# A nanobody against sarcosine oxidase subunit gamma

The target, sarcosine oxidase subunit gamma from Elioraea (possibly a single domain of it): MEQIETGELAWRLAIEQRSGIETAVLEGTEVSGARLRIMVMPPGGESVLLEVEGLAWPLGEGQNHAVALRLPSGARWPAHLRFVGAETMQVTVPLHGQRLLAGLRAARWVRIEHHEHLLMLTLPPRSAVDALQALATGYRPGGAAASPVAACPG

The starting nanobody: QVQLQESGGGLVQAGGSLRVSCAASGRTSSIYATAWFRQAPGKEREFLAAMTRSGRTFYGDSVRGRFTISRDYAKNSVDLQLDGLRPEDTAVYYCAAFRAVGFGYFSDAYDYWGQGTQVTVSS

Here is the predicted structure of the unmutated complex.
Amino acid sequence: MEQIETGELAWRLAIEQRSGIETAVLEGTEVSGARLRIMVMPPGGESVLLEVEGLAWPLGEGQNHAVALRLPSGARWPAHLRFVGAETMQVTVPLHGQRLLAGLRAARWVRIEHHEHLLMLTLPPRSAVDALQALATGYRPGGAAASPVAACPG
Amino acid sequence: QVQLQESGGGLVQAGGSLRVSCAASGRTSSIYATAWFRQAPGKEREFLAAMTRSGRTFYGDSVRGRFTISRDYAKNSVDLQLDGLRPEDTAVYYCAAFRAVGFGYFSDAYDYWGQGTQVTVSS
Repeated sequence: MEQIETGELAWRLAIEQRSGIETAVLEGTEVSGARLRIMVMPPGGESVLLEVEGLAWPLGEGQNHAVALRLPSGARWPAHLRFVGAETMQVTVPLHGQRLLAGLRAARWVRIEHHEHLLMLTLPPRSAVDALQALATGYRPGGAAASPVAACPG
Repeated sequence: QVQLQESGGGLVQAGGSLRVSCAASGRTSSIYATAWFRQAPGKEREFLAAMTRSGRTFYGDSVRGRFTISRDYAKNSVDLQLDGLRPEDTAVYYCAAFRAVGFGYFSDAYDYWGQGTQVTVSS
């Protein structure tokens, strides 16, 4: 008999414009109630961002911090954390993002570490991360946009 | 370092109630959340309930409405009230502590564990 995990919510997948860059976005509410966005910028690129909204982490606002992402496997990625509001942060892994996505696909949580300070996020289901990766690698500019605009491949 | 000790397990008739308690000692200021899990023989640990330091509570679907997590300030413990017990609730009940801001349902996310307390529900 399958156990149902409390707090699992629908995950939305889309291509969005973010600061003028087409971005593949997987968005949902993780189990603690925070909004989590996993983003590939641009689609098919190597930059992966985690955006967390609604969770205060007392490291300061408006400043960059060198942090580490840690997976249950023990794998560890250097990353940059930037506060974009009191309860909104962005964690950027600028290179090797496809390897990070593979790790996130296999993991049920990620820990963000800054000295003795820890933050834990419950990750979306494997199938949702698979869909993000498929959208990002299969996306062609001007193709699957929400706007009905005829486009030439660029 | 944090140490956790469960208490309050035992034998109870089906339909009965029991309260299990989790006392923490050591560097307890580093604990963000305390959770209860259970493990029946041959099964993986199952998340039951958690309470954060701020008092937010979370419940597993299988026990929502029957189990209640609370803080006992006099005993400085996090308790789980087990109501409407059934033979299938028979398991070792474990307390676990979580050091990170945020929350997780998965046992491998928790840093500290008690030794467990046996709950046995007879028909």

The site combines target strands, carrying Trp109, Arg111, Leu118, Leu119, Met120 and Thr122, with loops that contribute Val31, Ser32, Leu55, Trp57 and Arg108. The nanobody reaches it mainly through CDR3. Numbering runs sequentially along each chain, without an antibody scheme, and substitutions always refer to the binder.

Every structure and every effect on binding here comes from computation, not experiment. Each mutant is built on, and compared with, the incumbent: the best design so far.

## CDR3 across the strands and loops

The first mutant is Ala109Asp. Binder Ala109 rests against target Trp109 and Met120, and its backbone hydrogen-bonds to target Arg111. The predicted call is a large reduction in binding. The mutant has no reliable pose, so its contacts are unknown. Plausibly, a carboxylate pays too much for shedding water beside two nonpolar side chains.

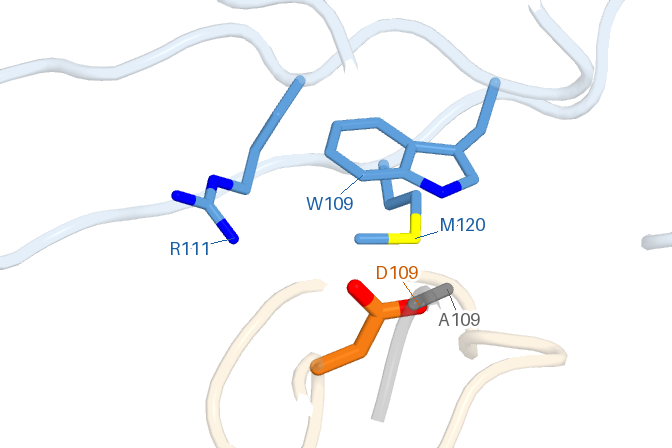
Ala109Asp beside target Trp109, Arg111 and Met120, with the old side chain gray, the new one orange and target residues blue. Each close-up shows one of several predicted models, with close polar atoms joined by dashes; the text follows the consensus of the predictions, so the two can differ.

Gly102Tyr/Phe103Asn changes two neighbours. Gly102 only grazes target Ser32, Leu55 and Met120, while Phe103 packs against target Val31 and Ser32 and makes a backbone hydrogen bond to Thr122. The pair deserves a look because it severely impairs predicted binding. No clear pose emerges. Added bulk at 102 or lost nonpolar surface at 103 could be responsible.

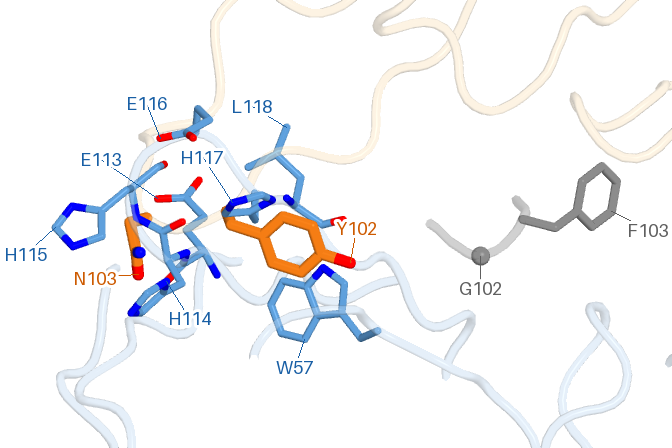
Gly102Tyr/Phe103Asn overlaid on the earlier pose, with target Trp57 and Glu113 through Leu118.

Phe103Asp alters only the ring that lies on target Val31 and Ser32. With it, the binder is expected to bind far less tightly, and its placement becomes uncertain. A short, negatively charged side chain probably makes a poor cover for valine.

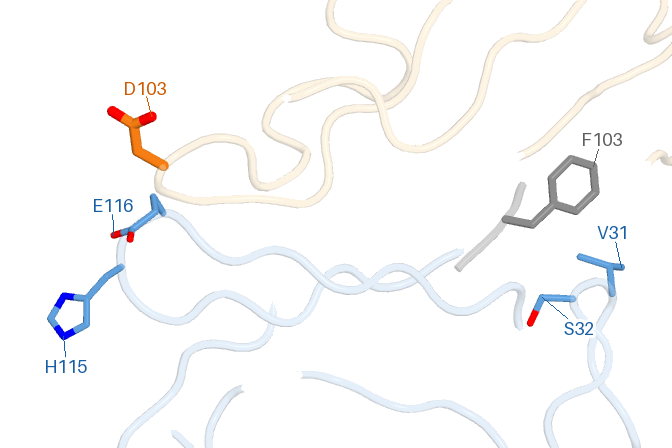
Phe103Asp overlaid on the earlier pose, with target Val31, Ser32, His115 and Glu116.

Asp108Thr replaces a residue that forms a salt bridge with target Arg108 and both hydrogen-bonds to and leans on target Trp109. For predicted binding, it is highly detrimental. No dependable complex is obtained. Threonine can still hydrogen-bond but cannot pair charges with arginine, which suggests the carboxylate matters.

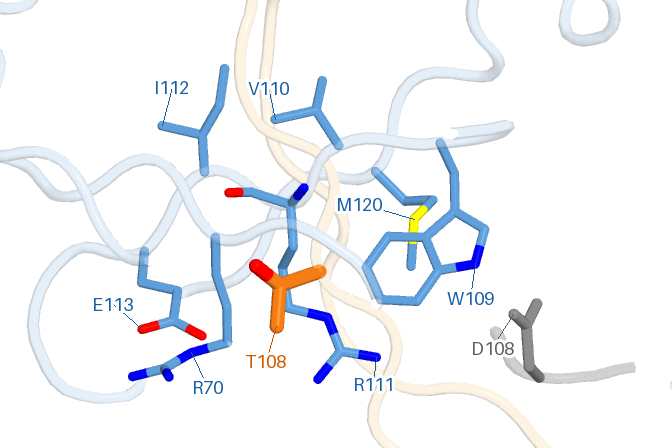
Asp108Thr overlaid on the earlier pose, with target Arg70, Trp109, Arg111 and Met120.

## The middle of CDR3 and its surroundings

Val101Phe/Phe103Trp enlarges two side chains. Val101 touches target Leu55 and Trp57 and pairs backbone to backbone with target Leu118 and Met120, as strands do in a sheet. Phe103 lies on target Val31 and Ser32. The predicted call is reduced binding, though by less than in the preceding mutants. The pose is unresolved; either larger ring may be hard to accommodate.

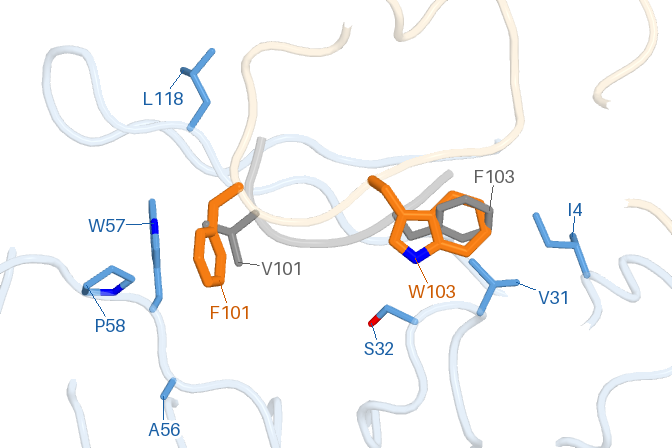
Val101Phe/Phe103Trp with target Val31, Ser32, Trp57 and Leu118.

In Ala100Tyr/Asp108Phe, aromatics replace the alanine lying on target Leu118, Leu119 and Met120 and the aspartate paired with target Arg108. This mutant merits attention because predicted binding falls sharply. It has no trustworthy pose. Losing the carboxylate might suffice, as Asp108Thr suggests, so the tyrosine cannot be judged separately.

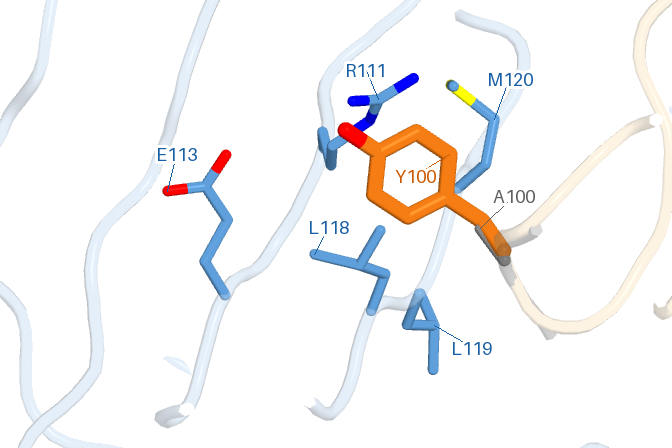
Ala100Tyr overlaid on the earlier pose, with target Arg111, Leu118, Leu119 and Met120.

Tyr59Asn/Gly102Tyr changes two lightly engaged residues: Tyr59 in CDR2 brushes target Thr6, and Gly102 skims target Ser32, Leu55 and Met120. The binder is expected to bind much less tightly, and it finds no settled position. Tyr102 now appears in two weakened mutants, making it a suspect, although neither isolates it.

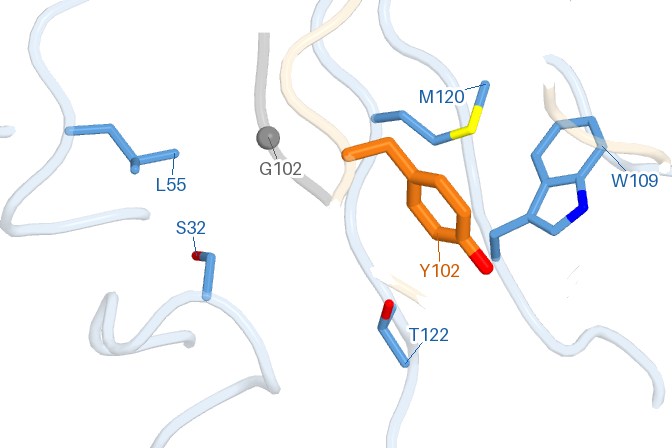
Gly102Tyr with target Ser32, Leu55, Met120 and Thr122.

## The face around target Trp109 and Arg111

Ala109Tyr puts a ring in place of the methyl group that meets target Trp109 and Met120. For binding, it is predicted to be strongly detrimental. No credible pose results. Aromatics often suit tryptophan and methionine, so the likely problem is space.

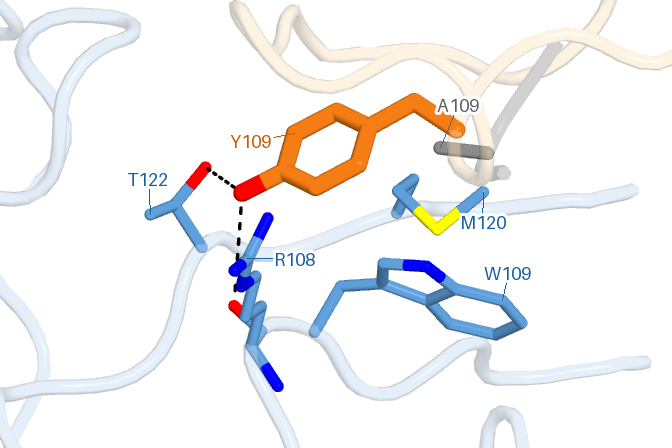
Ala109Tyr with target Arg108, Trp109, Met120 and Thr122.

Ala109Pro alters the same residue, including the backbone that hydrogen-bonds to target Arg111. The predicted call is a steep drop in binding, again without a defined pose. Proline is compact but restricts the backbone and lacks an amide hydrogen. Together, the three replacements suggest that this position needs a small, uncharged residue with an ordinary backbone.

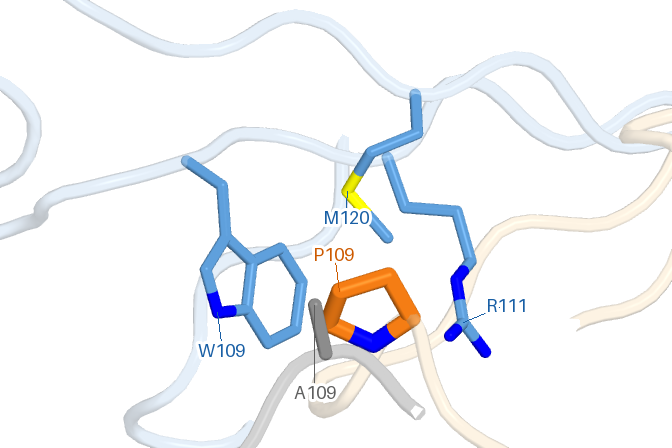
Ala109Pro overlaid on the earlier pose, with target Trp109, Arg111 and Met120.

Asp111Ile replaces the binder's salt-bridge partner for target Arg111. It is instructive because it greatly impairs modelled binding. The complex cannot be placed with confidence. Isoleucine presumably leaves the arginine's charge uncompensated.

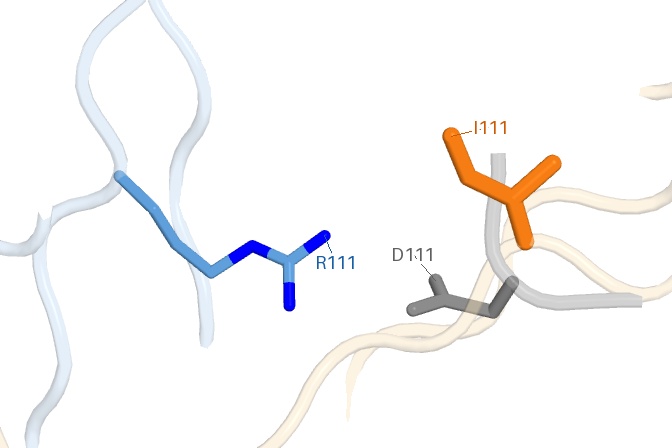
Asp111Ile overlaid on the earlier pose, with target Arg111.

## Target Met120 and the Leu55–Trp57 loop

Tyr59Val/Phe98Leu trims two aromatics: Tyr59, at the fringe near target Thr6, and Phe98, which rests on target Met120. The binder is expected to bind more tightly, and this mutant becomes the incumbent. Leu98 keeps the Met120 contact, Val59 makes no consistent target contact, and binder Val101 loses its packing against target Trp57. These contacts do not explain the gain, and neither substitution can be credited alone.

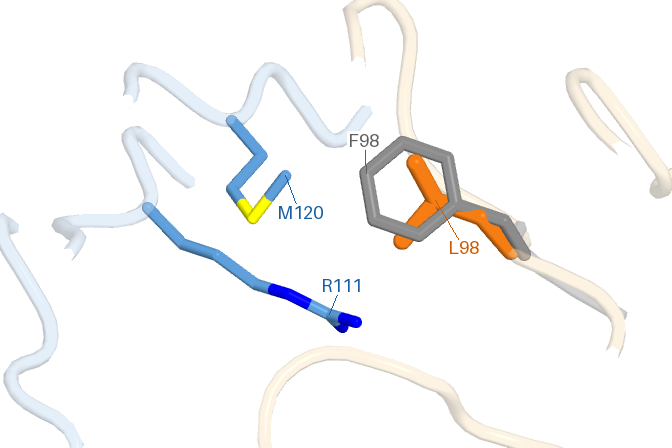
Phe98Leu with target Arg111 and Met120.

Val101Met lengthens a residue that, in the new incumbent, engages the target through backbone hydrogen bonds to Leu118 and Met120. For predicted binding, it is beneficial, and it is carried forward. Met101 keeps those bonds and adds packing against target Leu55, Trp57 and Leu119. A long, flexible nonpolar chain apparently reaches into this hydrophobic patch better than valine does.

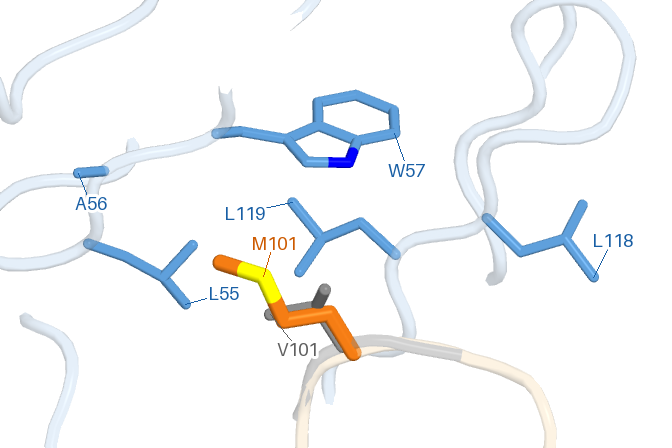
Val101Met with target Leu55, Trp57, Leu118 and Leu119.

Gly102Leu adds a side chain where glycine makes only glancing contact with target Ser32 and Met120. The predicted call is a large loss of binding, so the incumbent stays. Leu102 does pack against target Ser32, Leu55 and Leu119, but binder Phe103 loses its backbone hydrogen bond to target Thr122. The loop may need glycine's small size or flexibility, which would also fit both Tyr102 mutants. More contact need not mean a better interface.

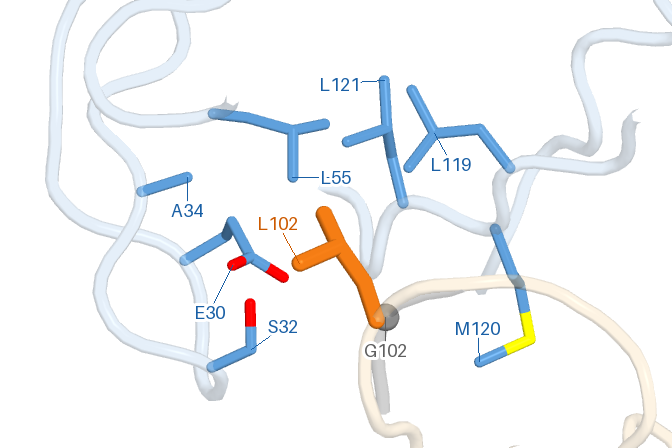
Gly102Leu with target Ser32, Leu55, Leu119 and Met120.

Met101Gly removes the side chain lying against target Leu55, Trp57 and Leu119. It is worth examining because predicted binding suffers badly. No convincing pose remains. Glycine could still make the backbone hydrogen bonds, but it probably leaves the patch empty and loosens the paired segment.

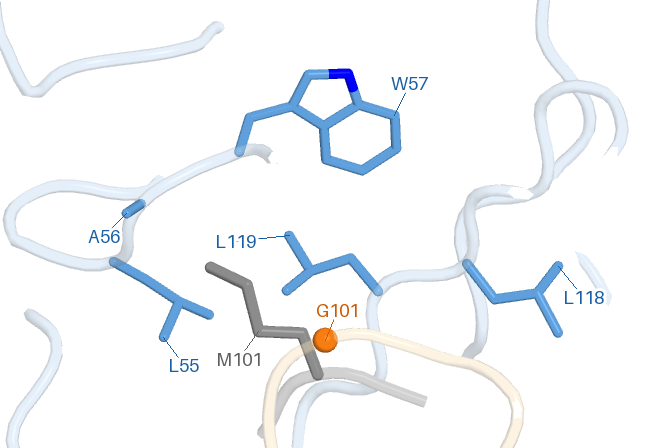
Met101Gly with target Leu55, Trp57, Leu118 and Leu119.

## The loops bearing target Val31 and Arg108

Tyr105Arg/Asp108Phe replaces the tyrosine resting on target Val31 and the aspartate bonded to target Arg108 and Trp109. The binder is expected to bind far less tightly, with no assured pose. Every mutant lacking Asp108 has fared poorly, so this one says little about Arg105 itself.

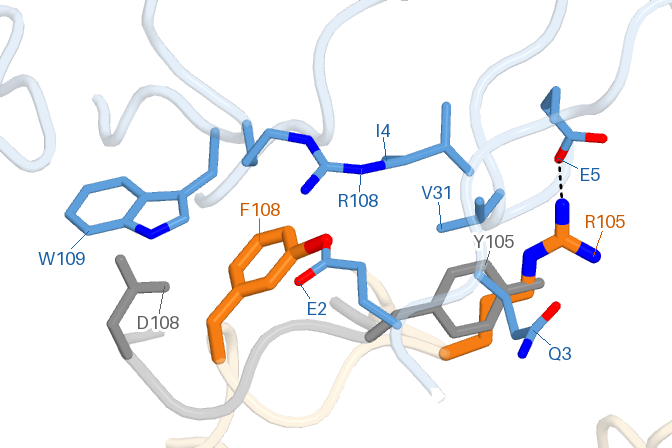
Tyr105Arg/Asp108Phe with target Val31, Arg108 and Trp109.

Phe103Lys exchanges the residue that covers target Val31 and Ser32 and hydrogen-bonds through its backbone to Thr122. For predicted binding, it is beneficial, and the mutant becomes the incumbent. Lys103 still packs against Val31 and Ser32, probably through its long carbon chain, which aspartate lacks. The Thr122 hydrogen bond disappears, so that bond's loss is unlikely to be the whole explanation for Gly102Leu.

Elsewhere, binder Phe106 gains packing on target Thr122, while binder Arg99 comes close to the like-charged target Arg111. Three other contacts go: binder Arg56's hydrogen bond to the target Ser32 backbone, Leu98's packing on target Met120 and Ala100's on target Leu119. This mixed exchange does not clearly account for the gain.

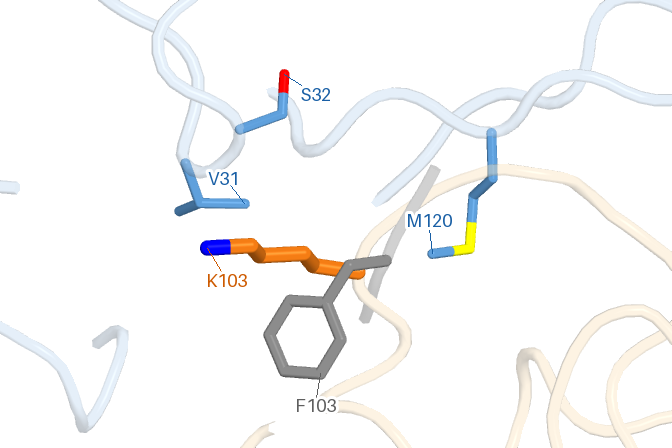
Phe103Lys with target Val31, Ser32 and Met120.

## The whole interface

The best design overall carries Tyr59Val/Phe98Leu/Val101Met/Phe103Lys. It is predicted to bind far better than the starting nanobody, with a confidently modelled interface.

Its sequence: QVQLQESGGGLVQAGGSLRVSCAASGRTSSIYATAWFRQAPGKEREFLAAMTRSGRTFVGDSVRGRFTISRDYAKNSVDLQLDGLRPEDTAVYYCAALRAMGKGYFSDAYDYWGQGTQVTVSS

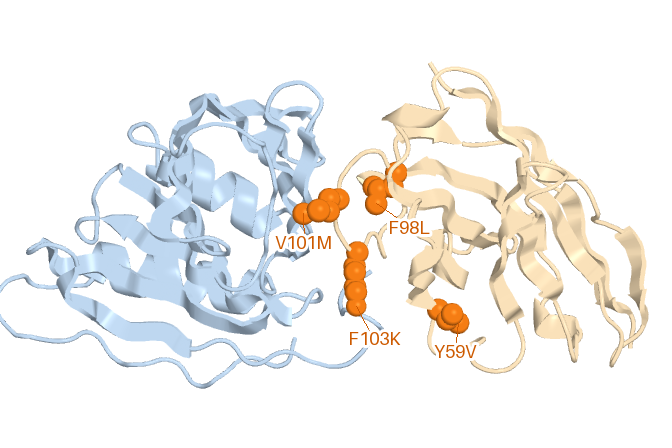
The whole final complex, with the target pale blue, the binder pale orange and side chains that differ from the start as orange spheres.

The predictions favor a binder that pairs its backbone with target Leu118 and Met120 while position 101 extends a flexible nonpolar side chain, here methionine, toward target Leu55, Trp57 and Leu119. They also favor aspartates at binder positions 108 and 111, facing target Arg108 and Arg111, with alanine at 109 against target Trp109 and Met120. Position 102 does best as glycine. Position 103 appears to need enough carbon chain to cover target Val31 and Ser32, but no ring.

Binder Ala100, Tyr105 and Phe106 add packing, and Arg27 in CDR1 forms a salt bridge with target Glu116, although none is tested alone. Val59 and Leu98 are supported only as a pair.

The predictions argue against removing either aspartate, stripping the side chain from 101, adding bulk at 102, putting aspartate at 103, or placing a negative charge, an aromatic ring or proline at 109.